User: A phenylalanine sits on a strand of this target, beside a helix that completes the site. What is the protein, and what binder do we start from?

Reply: It is a HicB family antitoxin from a type II toxin-antitoxin system in Vampirovibrio sp., paired with a 68-residue minibinder. All structures and binding effects here are computed, not measured.

Target: MSNSNEKNLEYYLALPWSFSIEKKNDAGEYYFARVNELKCFTHGQTADEAMKNIMEALQLHIEASIEDGTPIQEPPKPEEFKGQIAYRTKPEKHYQIAKEANRRNISINKLIDQAVDSVISA

Starting binder: SKSLIEIIREALRKQGDEGKEIIKKVEPDATVSFKKGRLRIREGNVLLIPRLNDDDSVFVAYIELPEN

The two are predicted to dock like this:
Amino acid sequence: MSNSNEKNLEYYLALPWSFSIEKKNDAGEYYFARVNELKCFTHGQTADEAMKNIMEALQLHIEASIEDGTPIQEPPKPEEFKGQIAYRTKPEKHYQIAKEANRRNISINKLIDQAVDSVISA
Amino acid sequence: SKSLIEIIREALRKQGDEGKEIIKKVEPDATVSFKKGRLRIREGNVLLIPRLNDDDSVFVAYIELPEN
């Protein structure tokens, strides 16, 4: 039976899921993995194994949710972001940011954006 | 001679603090079923789906579905 009007396994697997892998040593060396948008976890003895396992766990999670009729929280899509961020900080840091932006002859927004670029692009 | 659930609980204990929290959510008498070629261990909204690796280690997918 065609499900062209319904979200199916193929639809959910194509979404931009975010994964985290964390090396742990609290029970010998292993790697813990999760799908960041779901309560979906697994592990592996190597980073490669943990990544393979979390991809498998994601598919199993989606299949179980569809079978049970429970909702699947979708990851955010890039087009949903308009570029506005509210940033609050202490008055002392705000002063330092404004002073540095003035020294460089740029806006505060541009200074913050440049600093963030070094973190997210590095 | 160990039951499948006990084997899985033992593997989870070897995963440190994350495994210990999972063990608290799944009792030894949890419901076991077989679907799509996989064993499934279910306690309420928590689902564990094991796989025995070639090296006898145990993969376990932990899945927690919404309670609604």
């Amino acid at each position: 039976m065609s499900n062209s009007n319904e979200k199916n396994l193929e639809y959910y697997l194509a979404l931009p899921w975010s994964f985290s892998i964390e090396k742990k040593n609290d029970a010998g060396e292993y790697y813990f993995a999760r799908v960041n948008e779901l309560k979906c976890f697994t592990h592996g003895q190597t980073a490669d194994e943990a990544m393979k396992n979390i991809m498998e766990a994601l598919q199993l999670h989606i299949e179980a949710s569809i079978e049970d009729g429970t909702p699947i929280q979708e990851p955010p899509k890039p087009e949903e972001f308009k570029g506005q961020i509210a940033y609050r900080t202490k008055p002392e840091k705000h002063y330092q940011i404004a002073k540095e932006a003035n020294r460089r002859n740029i806006s505060i927004n541009k200074l913050i954006d440049q600093a963030v670029d070094s973190v997210i692009s590095a | 001679s160990k039951s499948l659930i006990e084997i899985i609980r033992e593997a989870l204990r070897k995963q440190g603090d994350e495994g210990k929290e999972i063990i608290k959510k799944v009792e030894p008498d949890a419901t076991v079923s077989f679907k799509k070629g996989r064993l499934r261990i279910r306690e309420g909204n928590v689902l564990l789906i094991p796989r025995l690796n070639d090296d006898d280690s145990v993969f376990v997918a932990y899945i927690e579905l919404p309670e609604n």

User: How does the binder mutation pair I49V/P66E affect binding strength?

Reply: Predicted strength increases, so both carry forward. Val49 meets target Leu60 as isoleucine did. Loop residue Glu66 keeps proline's contact with target Pro71 but loses Thr70. Neither change clearly explains the gain.

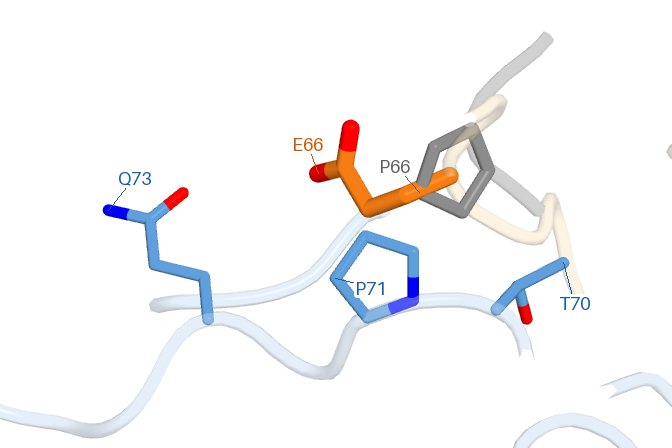
P66E near target Thr70, Pro71 and Gln73, with the old side chain gray, the new one orange and target residues blue. These views use one predicted model apiece and draw its polar contacts as dashes; a bond that most other predictions lack is treated as absent in the text.

User: Does adding I7V help or hurt?

Reply: Neither, by prediction, and it is not kept. Both side chains at this position in the binder's first helix lack lasting target contact.

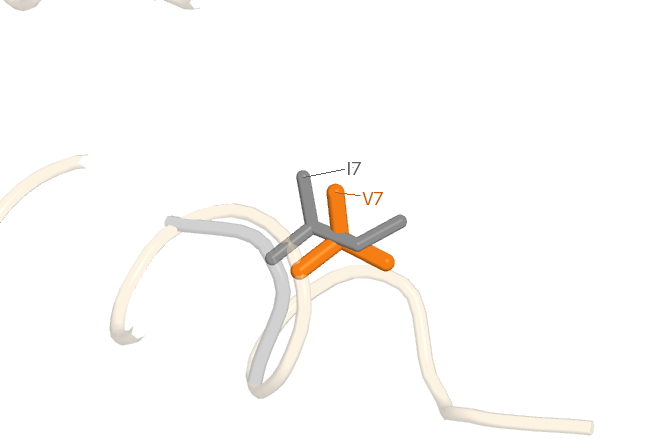
I7V, with no target residue close enough to show.

User: With K36Q/L47P/E64M, does the binder hold on more or less avidly?

Reply: Far less avidly, the prediction suggests, and no reliable bound arrangement emerges. In the best design so far, Lys36 and Glu64 form salt bridges with target Glu63 and Lys39, while Leu47 grazes target Ala64. Losing those charges could matter, as could putting proline, which lacks a backbone NH, into a strand.

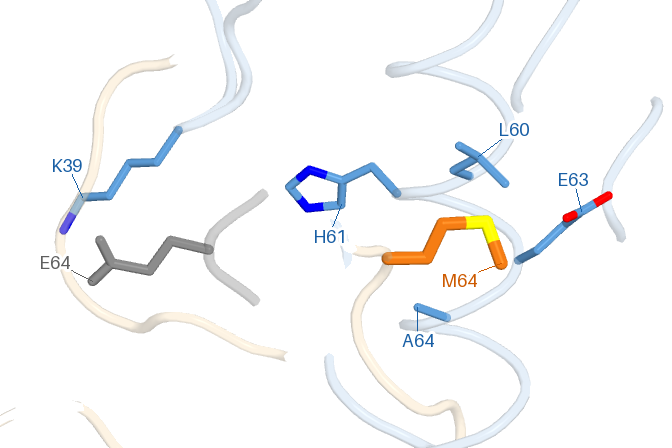
E64M overlaid on the earlier pose, near target Lys39, Leu60, His61, Glu63 and Ala64.

User: Should we expect Y62K/I63E to improve the binder?

Reply: No, expect a steep decline, again without a dependable pose. Binder Tyr62 pairs backbones with target Phe41 and rests against it, while Ile63 lies against target Leu60 and His61. Charged replacements probably suit these largely nonpolar contacts poorly.

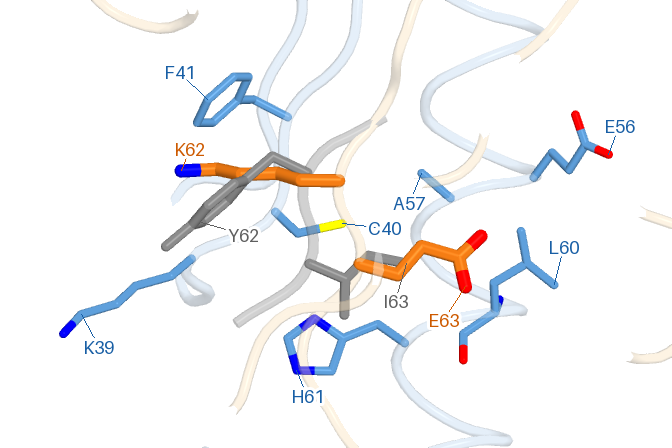
Y62K/I63E overlaid on the earlier pose, near target Phe41, Leu60 and His61.

User: What is the impact of K35S/F59L/E67M?

Reply: Predicted binding strength drops sharply. Ser35 loses lysine's salt bridge to target Glu67. Binder Phe59 spans target His43, Gly44 and Gln45, whereas leucine reaches only His43. Met67 gives up a faint touch on target Pro71. Any of these losses may contribute.

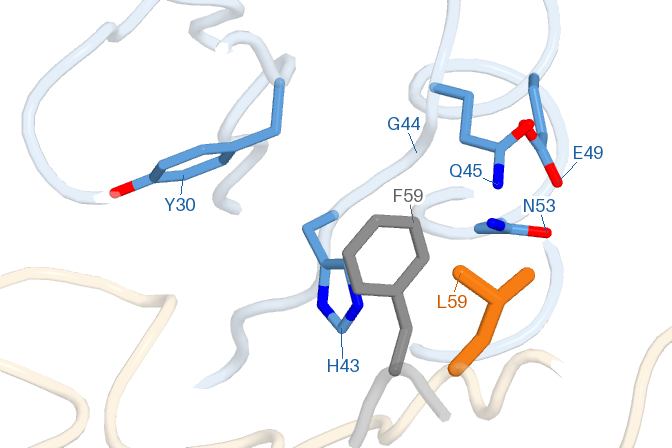
F59L near target His43, Gly44 and Gln45.

User: Is Q15H/I63A a help or a hindrance?

Reply: A major hindrance, as modelled. In a binder loop, His15 stays against target His43 but loses glutamine's hydrogen bond to it. Ala63 keeps target His61 but no longer reaches Leu60, plausibly leaving a hydrophobic gap.

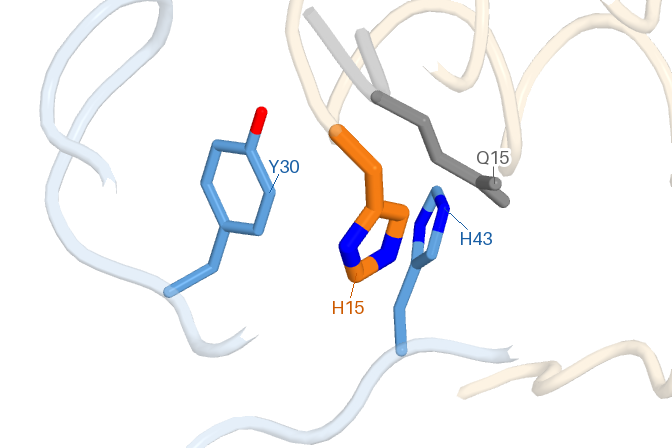
Q15H near target Tyr30 and His43.

User: Is binding more or less avid after E27M?

Reply: More avid, the model suggests, and this becomes the best design so far. Neither residue at this loop position holds a target contact, so the effect is presumably indirect. Binder Phe59 now lies against target Asn53 and Glu56, Arg40 bridges to target Glu67, and binder Asp17 no longer crowds the like-charged target Asp26.

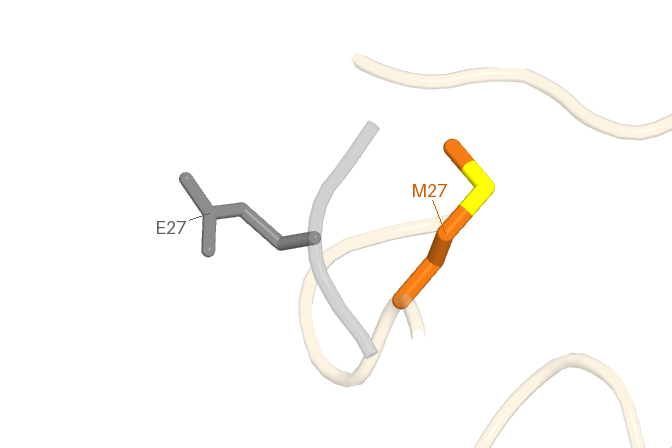
E27M, with no target residue near enough to draw.

User: Would N53S/I63W/E66H be an improvement?

Reply: No, a large decline is expected. Binder Trp63 adds target Cys40 and Ala64 to isoleucine's partners, but its bulk may unsettle the fit, since nearby salt bridges rearrange. His66 trades target Pro71 for a brush with Lys39, and Ser53 loses marginal contact with target Glu49. Touching more residues need not mean fitting better.

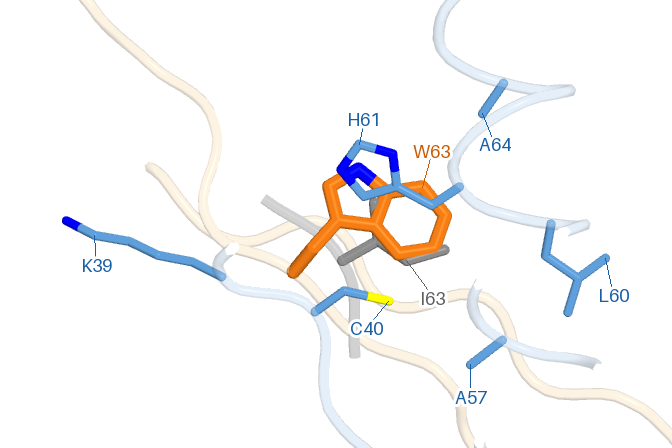
I63W near target Cys40, Leu60, His61 and Ala64.

User: What does A61Y/N68R do to binding strength?

Reply: It falls steeply in the prediction. Binder Ala61 sits against target Ala57. Tyrosine also reaches Asn53 and Leu60 and hydrogen-bonds to Glu56, but binder Phe59 loses target Glu56 and Leu60, and Val60 loses its backbone hydrogen bond to target Thr42. The ring probably crowds its neighbours. Arg68 keeps asparagine's contacts with target Gly69 and Thr70.

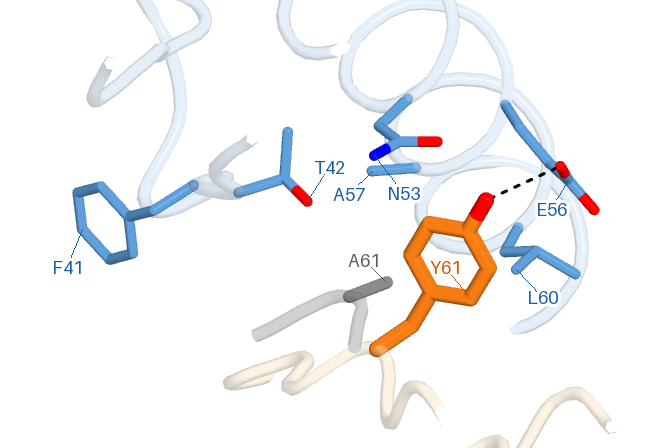
A61Y near target Asn53, Glu56, Ala57 and Leu60.

User: Does R40H/L47Y hurt or help?

Reply: It is predicted to hurt. His40 loses arginine's salt bridge to target Glu67, while Tyr47 presses on target Ala64, which leucine only grazed. Binder Phe59 also slips off target Leu60. The cause cannot be pinned on either strand mutation.

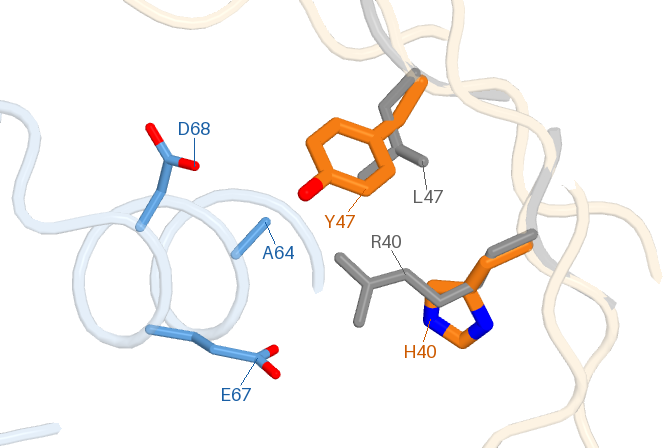
R40H/L47Y near target Ala64, Glu67 and Asp68.

User: Does I5Y/V60Y/Y62M make binding more avid or less?

Reply: Less, going by the model. Binder Tyr60 and Met62 preserve the backbone hydrogen bonds to target Thr42 and Phe41, but methionine does not nestle against Phe41 as tyrosine did. Losing that aromatic contact may cost something. Helix residue Tyr5 also drops a slight contact with target His43.

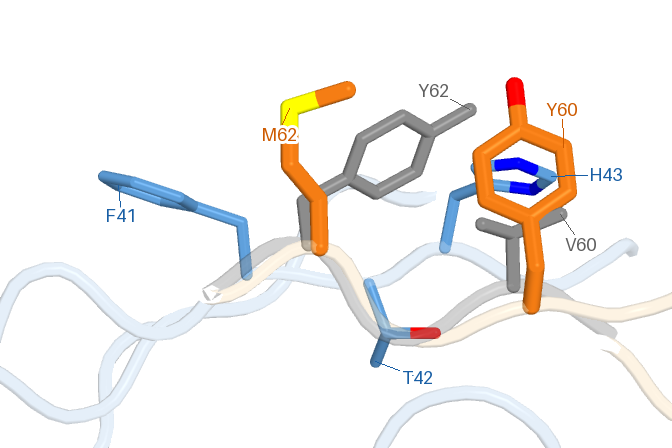
V60Y/Y62M near target Phe41, Thr42 and His43.

User: Can we expect a gain from V58T/Y62V?

Reply: No, expect a decline. Thr58 makes a backbone hydrogen bond with target His43, which valine scarcely reached. Val62 retains both backbone pairing and side-chain contact with target Phe41. The contacts leave the drop unexplained, though valine offers less surface than a ring.

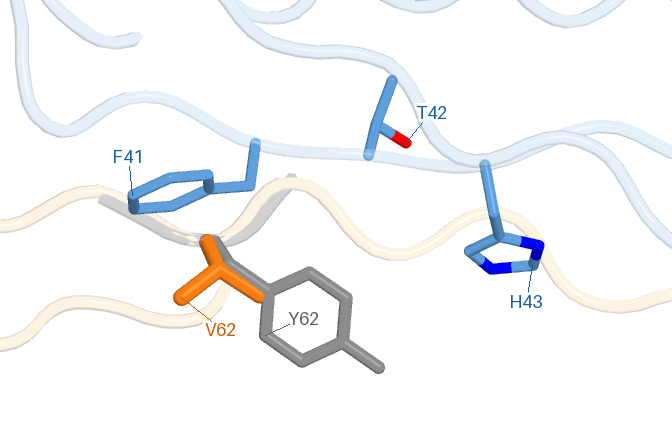
Y62V near target Phe41, Thr42 and His43.

User: How does binding strength respond to V49I/N53D?

Reply: It is essentially unaffected in the prediction, so the best design so far stands. Restored Ile49 meets target Leu60 just as valine does. Binder Asp53 puts a negative charge near target Glu49, where asparagine made little contact, with no evident net penalty.

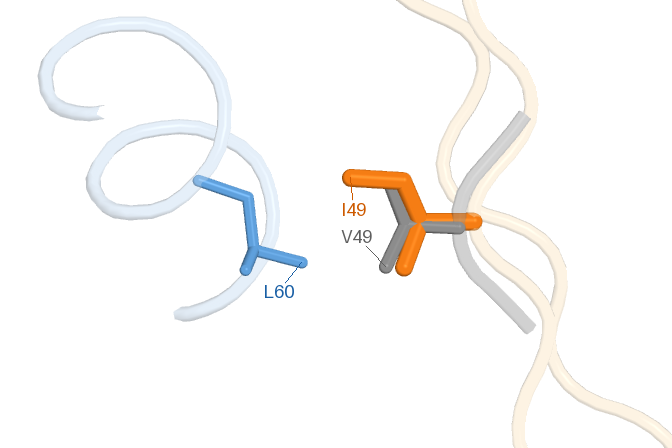
V49I beside target Leu60.

User: Would Q15Y/R40Y/P50A help or hurt?

Reply: It is predicted to help, and all three are kept. Binder positions 15 and 50 have no persistent target contact immediately before or after. Tyr40 gives up the salt bridge to target Glu67, so that bridge appears dispensable, and skims target Leu60, which binder Arg38 now leans on. Better coverage of Leu60, or a more regular strand without proline, might explain the gain.

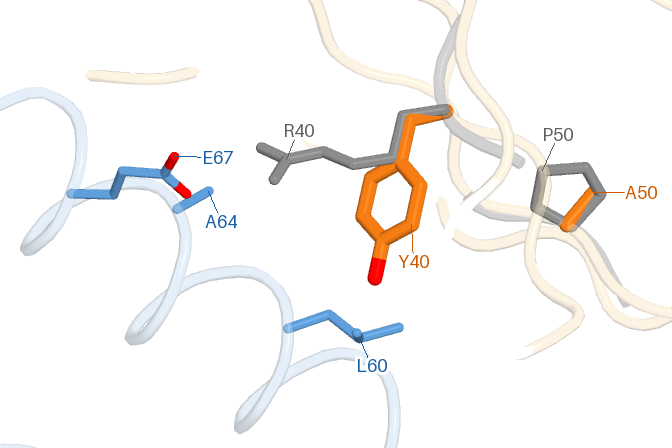
R40Y/P50A near target Leu60, Ala64 and Glu67.

User: With F59L on its own, is the binder more or less avid?

Reply: Much less avid, the prediction indicates. Phe59 lies across target Asn53, Glu56 and Leu60. Leucine keeps the first two but exchanges Leu60 for Thr42 and Ala57, and the binder shifts. Binder Val60 loses its hydrogen bond to target Thr42, and Arg38 its bridge to target Glu56. This isolated mutation suggests the ring helps seat the strand.

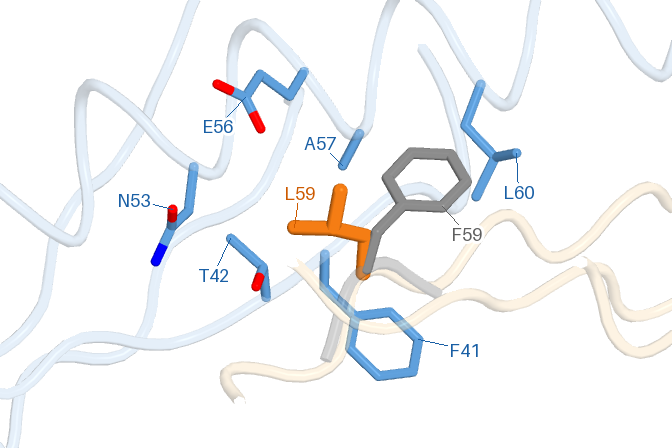
F59L, with the old binder overlaid on the new pose, near target Thr42, Asn53, Glu56, Ala57 and Leu60.

User: Should R42Y/F59N improve things?

Reply: No, a decline is expected. Tyr42 replaces arginine's salt bridge to target Asp68 with a hydrogen bond. Asn59 hydrogen-bonds to target Thr42 and touches Ala57, but abandons the ring's contacts. The binder shifts again, consistent with Phe59 acting as an anchor.

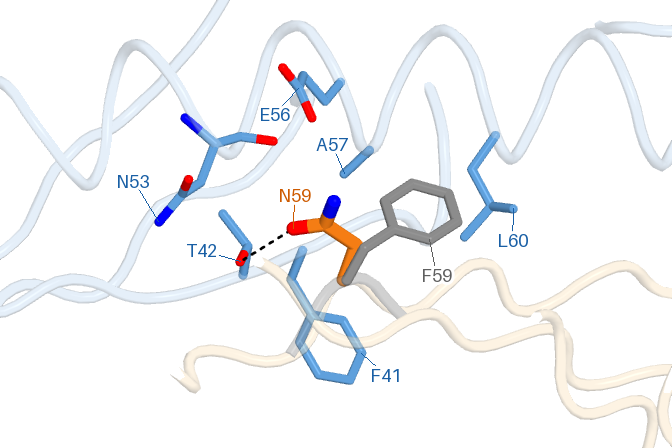
F59N, with the old binder overlaid on the new pose, near target Thr42, Asn53, Glu56, Ala57 and Leu60.

User: Which design comes out best overall?

Reply: The variant carrying Q15Y/E27M/R40Y/I49V/P50A/P66E. It is predicted to bind far better than the starting design, with a confidently modelled interface.

Final binder: SKSLIEIIREALRKYGDEGKEIIKKVMPDATVSFKKGRLYIREGNVLLVARLNDDDSVFVAYIELEEN

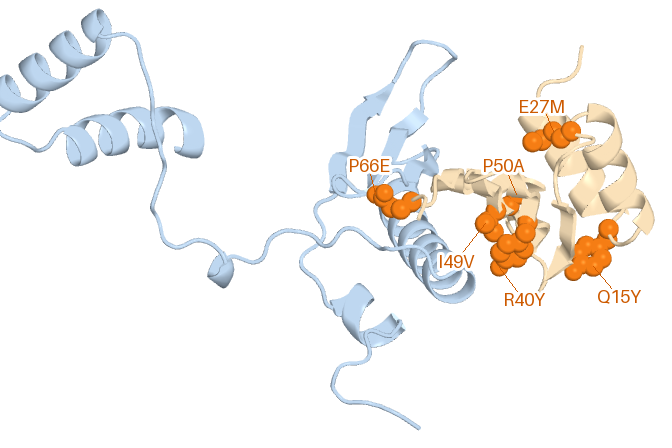
The whole final complex, with the target pale blue, the binder pale orange and side chains that differ from the start as orange spheres.

User: What does this target want from a binder?

Reply: The predictions favor a strand that pairs with the target's backbone, through binder Val60, Tyr62 and Glu64 against target Thr42, Phe41 and Lys39. Its side chains should fit the neighbouring target helix: an aromatic Phe59 across Asn53, Glu56 and Leu60, a small Ala61 against Ala57, and a medium hydrophobic Ile63 against Leu60 and His61. Tyrosine appears to suit position 62, beside target Phe41. Only the preference at 59 rests on an isolated mutation.

Around that core, the favored design covers target Leu60 with Val49, where isoleucine also seems acceptable. Binder Arg38 and Arg51 offer positive charges to target Glu56, Lys35 to Glu67, and Arg42 to Asp68. The binder's tail rests along target Ala64, Ser65, Thr70 and Pro71.

The predictions argue against losing the ring at 59 and, more tentatively, against bulk at 61, replacing Tyr62, or making 63 charged, tiny or oversized. Every improved variant leaves those core side chains in place and changes residues around them.